Researcher: The target is the poly-beta-hydroxybutyrate-responsive repressor from Rubrobacteraceae, possibly just one domain of it: MPPKVEARPKNWLEAVVLASLREQESYGYELMRRLTRFGAEATNPGTLYRTLRRMEREGWCTSEWETSKGGPARRRYSLTAAGEAYLDLWIAALEDYQRHVDALFNLYAGERS

The starting design is a 72-residue minibinder: SEEERRRLRRILMELFLEAAGQFFRFTDRVLRELEERGPGGISQERWERARRIIRELWREMQRILELLEELQ

Backbone model:
Amino acid sequence: MPPKVEARPKNWLEAVVLASLREQESYGYELMRRLTRFGAEATNPGTLYRTLRRMEREGWCTSEWETSKGGPARRRYSLTAAGEAYLDLWIAALEDYQRHVDALFNLYAGERS
Amino acid sequence: SEEERRRLRRILMELFLEAAGQFFRFTDRVLRELEERGPGGISQERWERARRIIRELWREMQRILELLEELQ
Repeated sequence: MPPKVEARPKNWLEAVVLASLREQESYGYELMRRLTRFGAEATNPGTLYRTLRRMEREGWCTSEWETSKGGPARRRYSLTAAGEAYLDLWIAALEDYQRHVDALFNLYAGERS
Repeated sequence: SEEERRRLRRILMELFLEAAGQFFRFTDRVLRELEERGPGGISQERWERARRIIRELWREMQRILELLEELQ
């Protein structure tokens, strides 16, 4: 289901994960490392893995175990076609959000005068 | 090369995500302050500065997205 247009898009961590996976399939620890620079939510492994599990359940991404020589199996995450479409809708929601914020600022600036 | 393009796209996506994070954190802070104080509790100068910052962050995000489209 596409995200609703709101004053602030919800679940922006989902959008960050989708955007990261769009460019490159990743293991969870690589996503964690890439995303630490984007806020406390991305630096919490529990939150990230719960988000990934939810996204997989909803069909936005998929994962598979990879057996590596000389190392333990790892889960590799990749974006599905549905996830790509969802990311596009989320980016469109960002554009709506920006317009909404700008409109609110214009309104409140008038009220303050 | 294709590998160089893929590397540049990844770098640009990471920059986009950083800018988006700053944008959301700053706008969320401003909107929370508005809810707590109302429109009259924030000075005109502060509103104008916040608006400028938000627009600058948004423009940065847009520019990065334009570059990503060029590297498609």

Where does it sit?

Modeller: Its two helices lie across a largely helical surface. Nonpolar target residues such as W12, F38, L94, Y97, F105 and Y108 offer packing, with charged ones such as R8, E23, R37 and D102 around them. The structures and binding effects, however plausible, are all computed rather than measured.

Researcher: The first round changes A to L at position 50 and R to K at position 51. Both original residues rest on the target's F105, and R51 also hydrogen-bonds to its N106. What happens?

Modeller: Predicted binding is weaker, so the starting design remains the baseline. The variant has no reliable pose. Leucine may crowd F105, or lysine may fail to reproduce arginine's hydrogen bonding, but the two effects can't be separated.

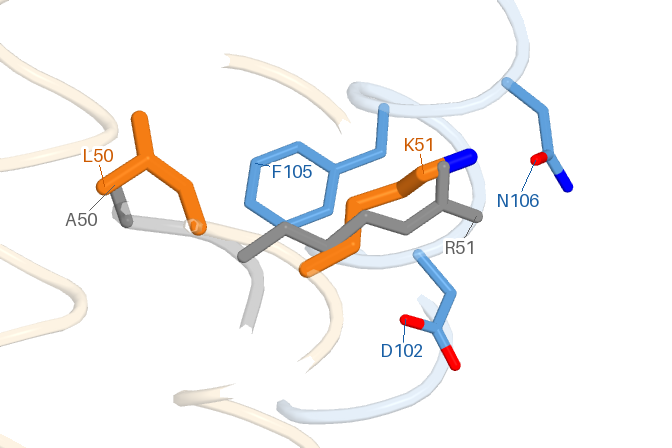
A to L at position 50 and R to K at position 51 near the target's D102, F105 and N106, with old side chains gray, new ones orange and target residues blue. Here and below, any dashes link polar atoms that lie close in one sampled model; the text counts only contacts that most of the models share.

Researcher: What about E to D at position 14 with D to E at position 28? These first-helix acids form salt bridges with the target's R37 and R8, respectively.

Modeller: The pair comes out ahead in the prediction and enters the baseline. D14 pairs with the target's R34 and packs against F38. E28 keeps the R8 bridge and adds packing on A7 and R8, while the binder's L31 reaches the target's V5. The charges are unchanged, so side-chain reach probably matters.

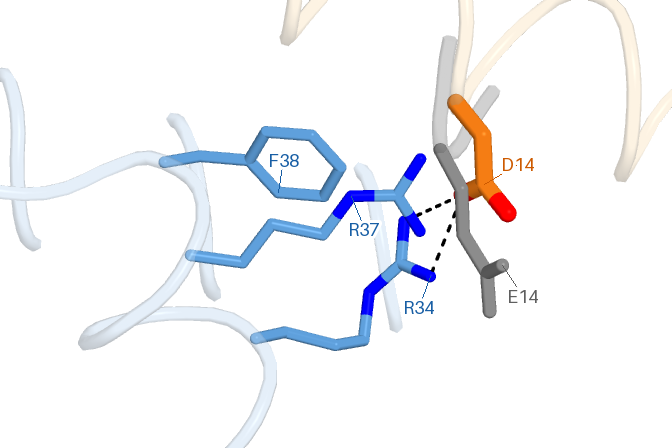
E to D at position 14, with the target's R34, R37 and F38.

Researcher: Next come M to N at position 13 and F to H at position 24. M13 lies against the target's A19 and E23, and F24 nestles among its R8, P9, W12, W90, L94 and Y97.

Modeller: That is a large predicted loss, with no dependable pose. Both substitutions put polar groups where hydrophobic ones pack. The ring-rich pocket seems particularly ill suited to histidine, though N13 could share the blame.

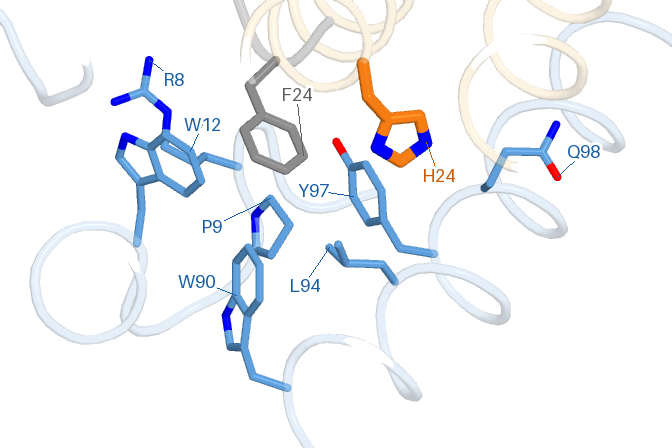
F to H at position 24, overlaid on the earlier design's pose, with target residues including W12, W90, L94 and Y97.

Researcher: And E to D at position 18 with Q to R at position 72? E18 bridges to the target's R37 and touches F38. Q72, at the binder's tip, has no lasting contact.

Modeller: Predicted binding is stronger, and both are carried forward. D18 keeps the same partners. R72 forms a salt bridge with the target's E84, although it also approaches the like-charged R22. The new bridge may help, as may a shorter, less flexible acid at 18.

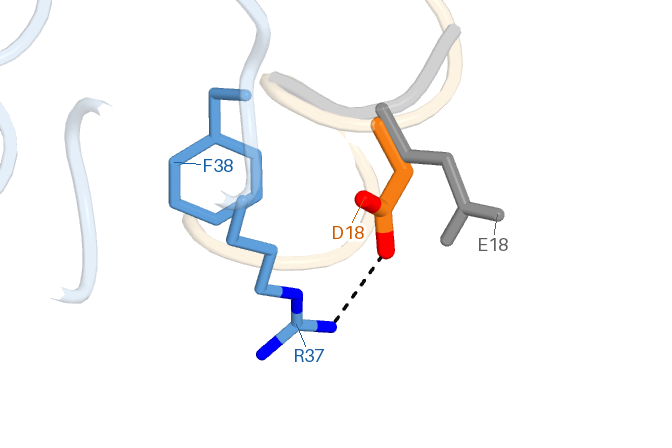
E to D at position 18, beside the target's R37 and F38.

Researcher: In the second helix, take A to P at position 50 and I to G at position 54. A50 now only grazes the target's F105, while I54 packs against it.

Modeller: This falls far behind in the prediction. Neither new residue holds a target contact, and the binder's P39 and I42 lose their backbone hydrogen bonds to the target's R112. Proline and glycine both tend to destabilize helices, so the damage probably extends beyond the missing packing.

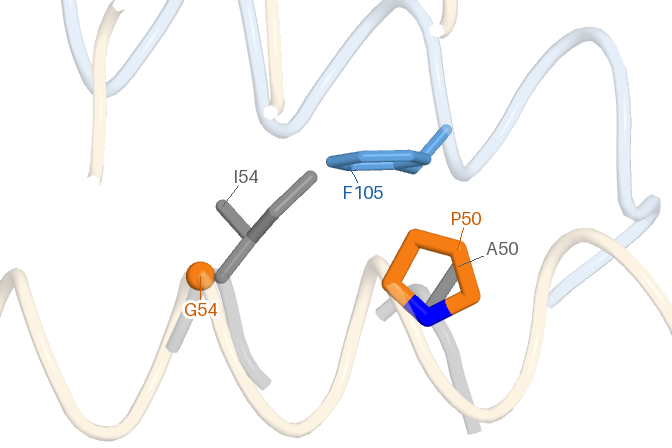
A to P at position 50 and I to G at position 54, by the target's F105.

Researcher: How does W to F at position 58 fare with R to Y at position 72? W58 covers the target's L94, E95 and Q98, and R72 pairs with its E84.

Modeller: It gives a predicted loss. F58 touches the same residues, but its smaller ring presumably covers them less fully. Y72 gives up the salt bridge, packing on the target's R22 and hydrogen-bonding to E23 instead. Either substitution could be responsible.

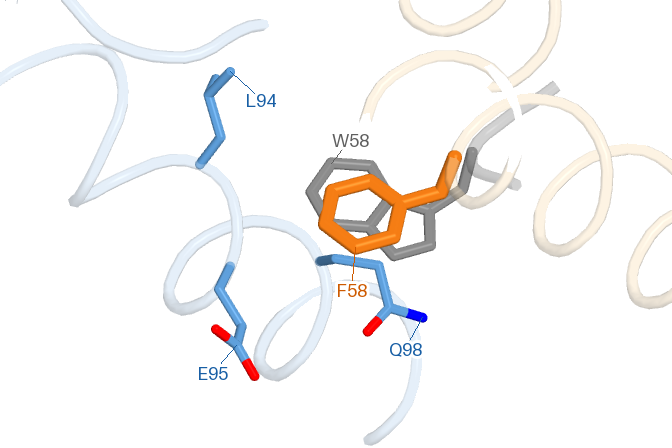
W to F at position 58, against the target's L94, E95 and Q98.

Researcher: This round has G to A at position 21, E to D at position 48 and R to N at position 55. G21 brushes the target's W12, residue 48 has no steady partner, and R55 bridges to the target's D102.

Modeller: The set comes out ahead in the prediction and becomes the baseline. A21 lightly touches the target's W12 and F38, D48 stays unengaged, and N55 only skims Q98 and D102. The binder's Q44 gains packing on R112, but E28 loses its R8 bridge. With salt bridges disappearing, the contacts don't explain the gain. Alanine may steady the helix better than glycine.

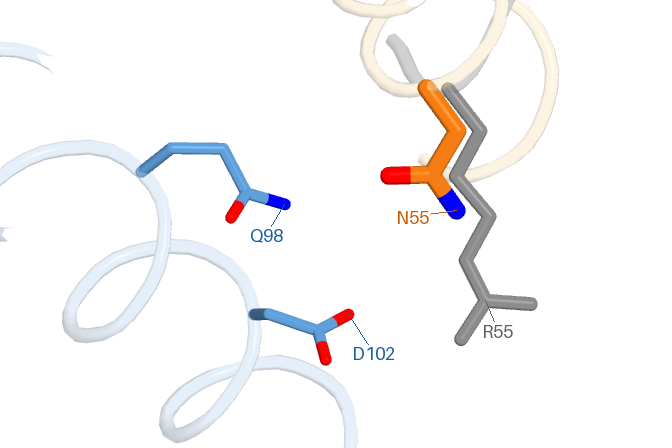
R to N at position 55, near the target's Q98 and D102.

Researcher: Suppose we have M to P at position 13 and R to Q at position 72. M13 rests on the target's A19, and R72 sits between its R22 and E84.

Modeller: Predicted binding is much weaker, and no convincing pose emerges. Earlier designs dock with Q72, so suspicion falls more on proline, which removes a backbone hydrogen bond within the first helix.

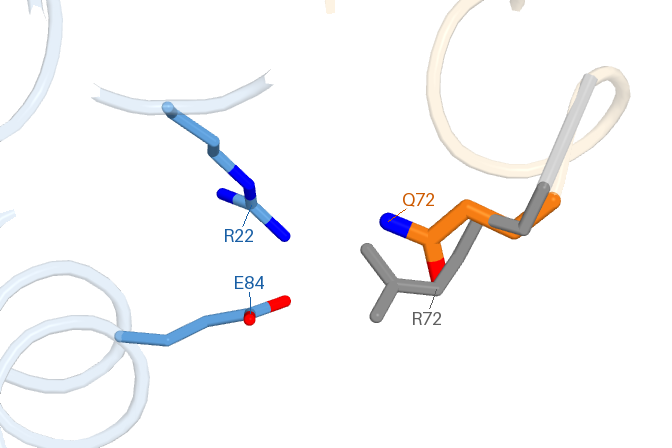
R to Q at position 72, with the target's R22 and E84.

Researcher: What of L to R at position 8 and F to Y at position 23? The binder's L8 has no regular contact, and F23 packs against the target's Y97 and Q98.

Modeller: The prediction is essentially unchanged, so the baseline stands. The new arginine finds no partner. Y23 keeps the packing and hydrogen-bonds to Q98, as does the binder's N55, while I42 loses its backbone bond to R112. Added hydrogen bonds may achieve little when they merely replace bonds to water.

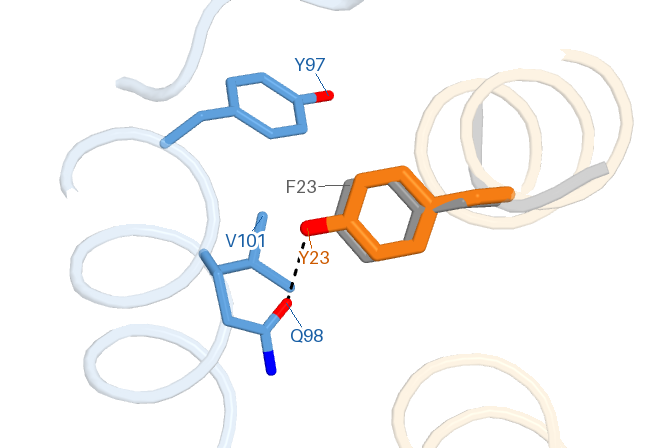
F to Y at position 23, near the target's Y97, Q98 and V101.

Researcher: Then there's W to M at position 47 with N to K at position 55. W47 spans the target's F105 and Y108, and N55 is only just in touch with Q98 and D102.

Modeller: The variant comes out behind in the prediction, even though K55 forms a salt bridge with D102. M47 reaches only F105, and the binder's loop loses its backbone bonds to R112. Tryptophan's broad ring may both cover the aromatic patch and brace that loop.

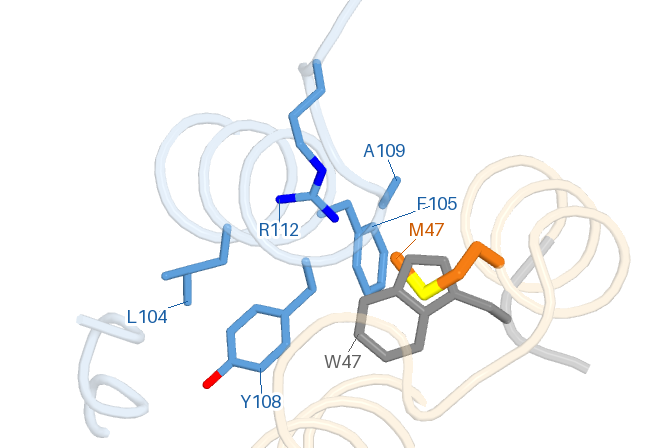
W to M at position 47, with target residues including F105, Y108 and R112.

Researcher: Consider L to V at position 17, D to V at position 18 and P to L at position 39. L17 contacts the target's W12, A19 and F38, and D18 its R37 and F38. In the loop, P39 packs on Y108 and bonds through its backbone to R112.

Modeller: The predicted loss is large, and the pose is too uncertain to read. Valine is a poorer helix former, has less reach than leucine and cannot pair with arginine. Losing proline may also loosen the loop.

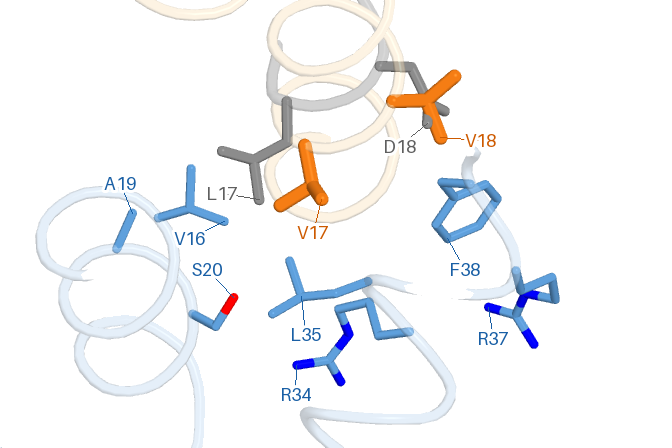
L to V at position 17 and D to V at position 18, with target residues including A19, R37 and F38.

Researcher: How about D to G at position 18 and L to V at position 34? D18 holds the bridge to the target's R37, and L34 lies on its L104 and Y108.

Modeller: Predicted binding is weaker. G18 loses the bridge and scarcely meets F38, while V34 retains Y108 but not L104. Both side chains are smaller, and the lost contacts plausibly add up.

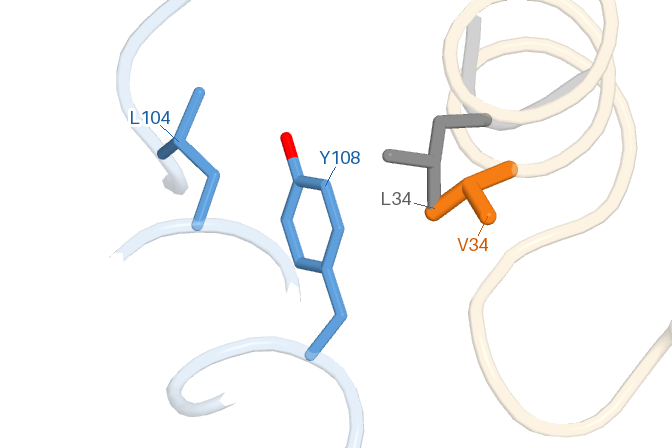
L to V at position 34, beside the target's L104 and Y108.

Researcher: Another round pairs D to M at position 18 with W to D at position 58. That alters the partner of the target's R37 and the ring over its L94, E95 and Q98.

Modeller: It lands far behind in the prediction. M18 packs on F38 without the salt bridge, and D58 touches only Q98. Aspartate leaves L94 without the ring's cover and brings negative charge near E95, both probably costly.

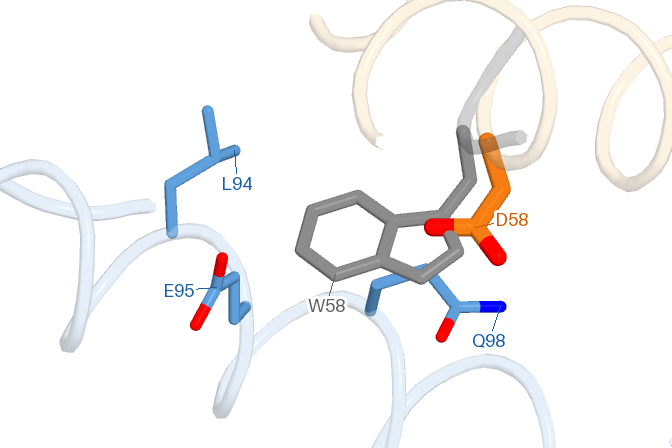
W to D at position 58, with the target's L94, E95 and Q98.

Researcher: What follows from F to Q at position 23 and R to I at position 72? F23 leans on the target's Y97 and Q98, and R72 bridges to E84 near R22.

Modeller: Predicted binding stays about level, and the baseline is kept. Q23 hydrogen-bonds to Q98, while I72 has no stable contact. The binder's F24 loses W90 and L94, but its F16 picks up L94. Neither the ring at 23 nor the E84 bridge looks essential, though opposing effects could be cancelling.

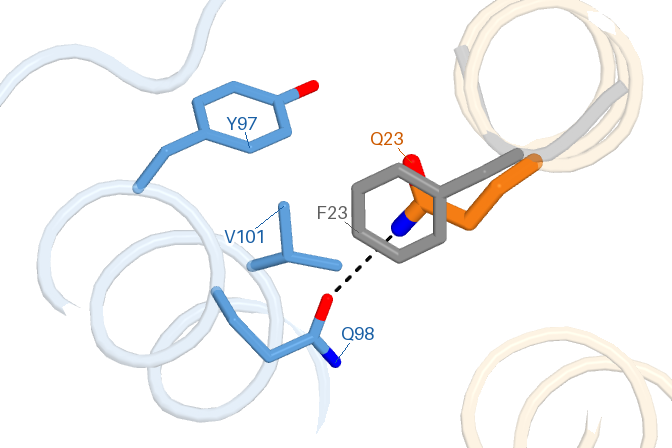
F to Q at position 23, near the target's Y97, Q98 and V101.

Researcher: Now take M to F at position 13, E to Q at position 28 and I to Y at position 42. M13 touches the target's A19, E28 its A7, and the backbone of I42 bonds to its R112.

Modeller: The result is a large predicted loss. F13 contacts A19, S20 and E23, while Q28 and Y42 keep the old interactions. However, the binder's R9, R10 and D14 lose contacts with the target's E23, Q24 and F38, respectively. The bulky ring may displace that end of the helix, but no variant tests it alone.

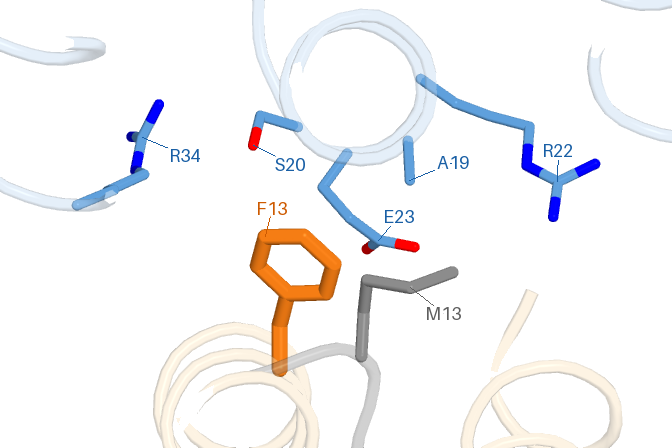
M to F at position 13, with target residues including A19, S20 and E23.

Researcher: And A to S at position 20 with T to I at position 27? A20 sits against the target's W12, and T27 against its V101.

Modeller: There is no appreciable predicted change, and neither is adopted. S20 still meets W12, and I27 packs on both Y97 and V101. The extra hydrophobic contact may be offset by serine's polarity or by the binder's D14 slipping off F38.

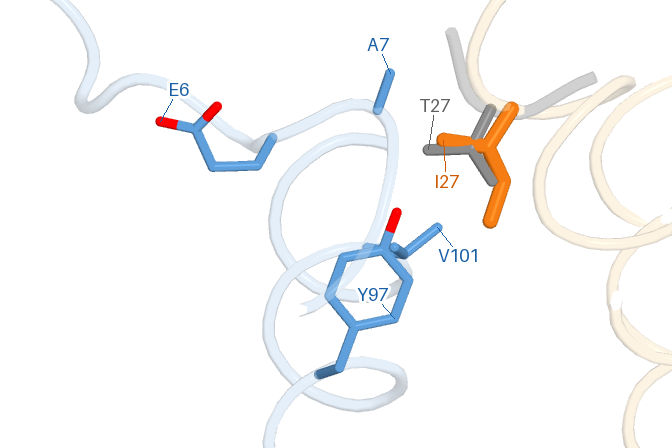
T to I at position 27, with the target's E6, A7, Y97 and V101.

Researcher: Which design is best overall?

Modeller: The baseline from round seven, which carries D14, D18, A21, E28, D48, N55 and R72. It has a confidently modelled interface and comes out far ahead of the start in the prediction. Its sequence is: SEEERRRLRRILMDLFLDAAAQFFRFTERVLRELEERGPGGISQERWDRARRIINELWREMQRILELLEELR

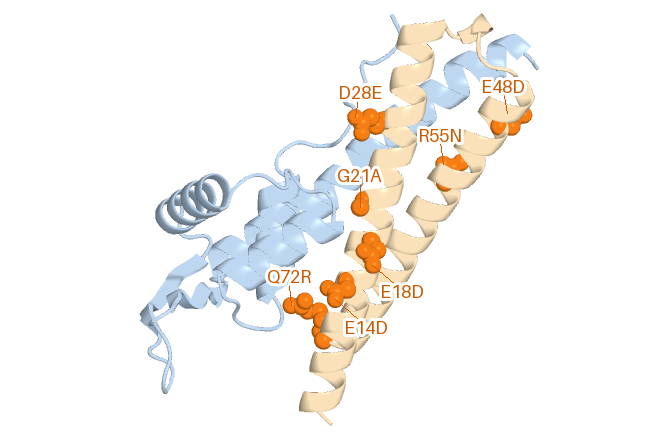
The final complex, with the target pale blue, the binder pale orange and side chains that differ from the start as orange spheres.

Researcher: So what does this target want from a binder?

Modeller: Substitutions always come in groups here, so individual roles are inferred. The predictions favor a continuous hydrophobic face: F24 in the pocket around the target's W12, W90 and Y97, W58 over L94, and W47, I54 and L34 on the patch around F105 and Y108. They also favor flexible, nonpolar M13 and L17 beside the target's A19, short acids at 14 and 18 facing R34 and R37, and a loop whose backbone can bond to R112.

Binder positions 23 and 72 appear more tolerant, and a salt bridge from 55 seems dispensable. The predictions argue against proline or glycine in the contacting helices, smaller or polar replacements for the large hydrophobic residues, and removing the acid at 18. Extra bulk at 13 or 50 is also suspect.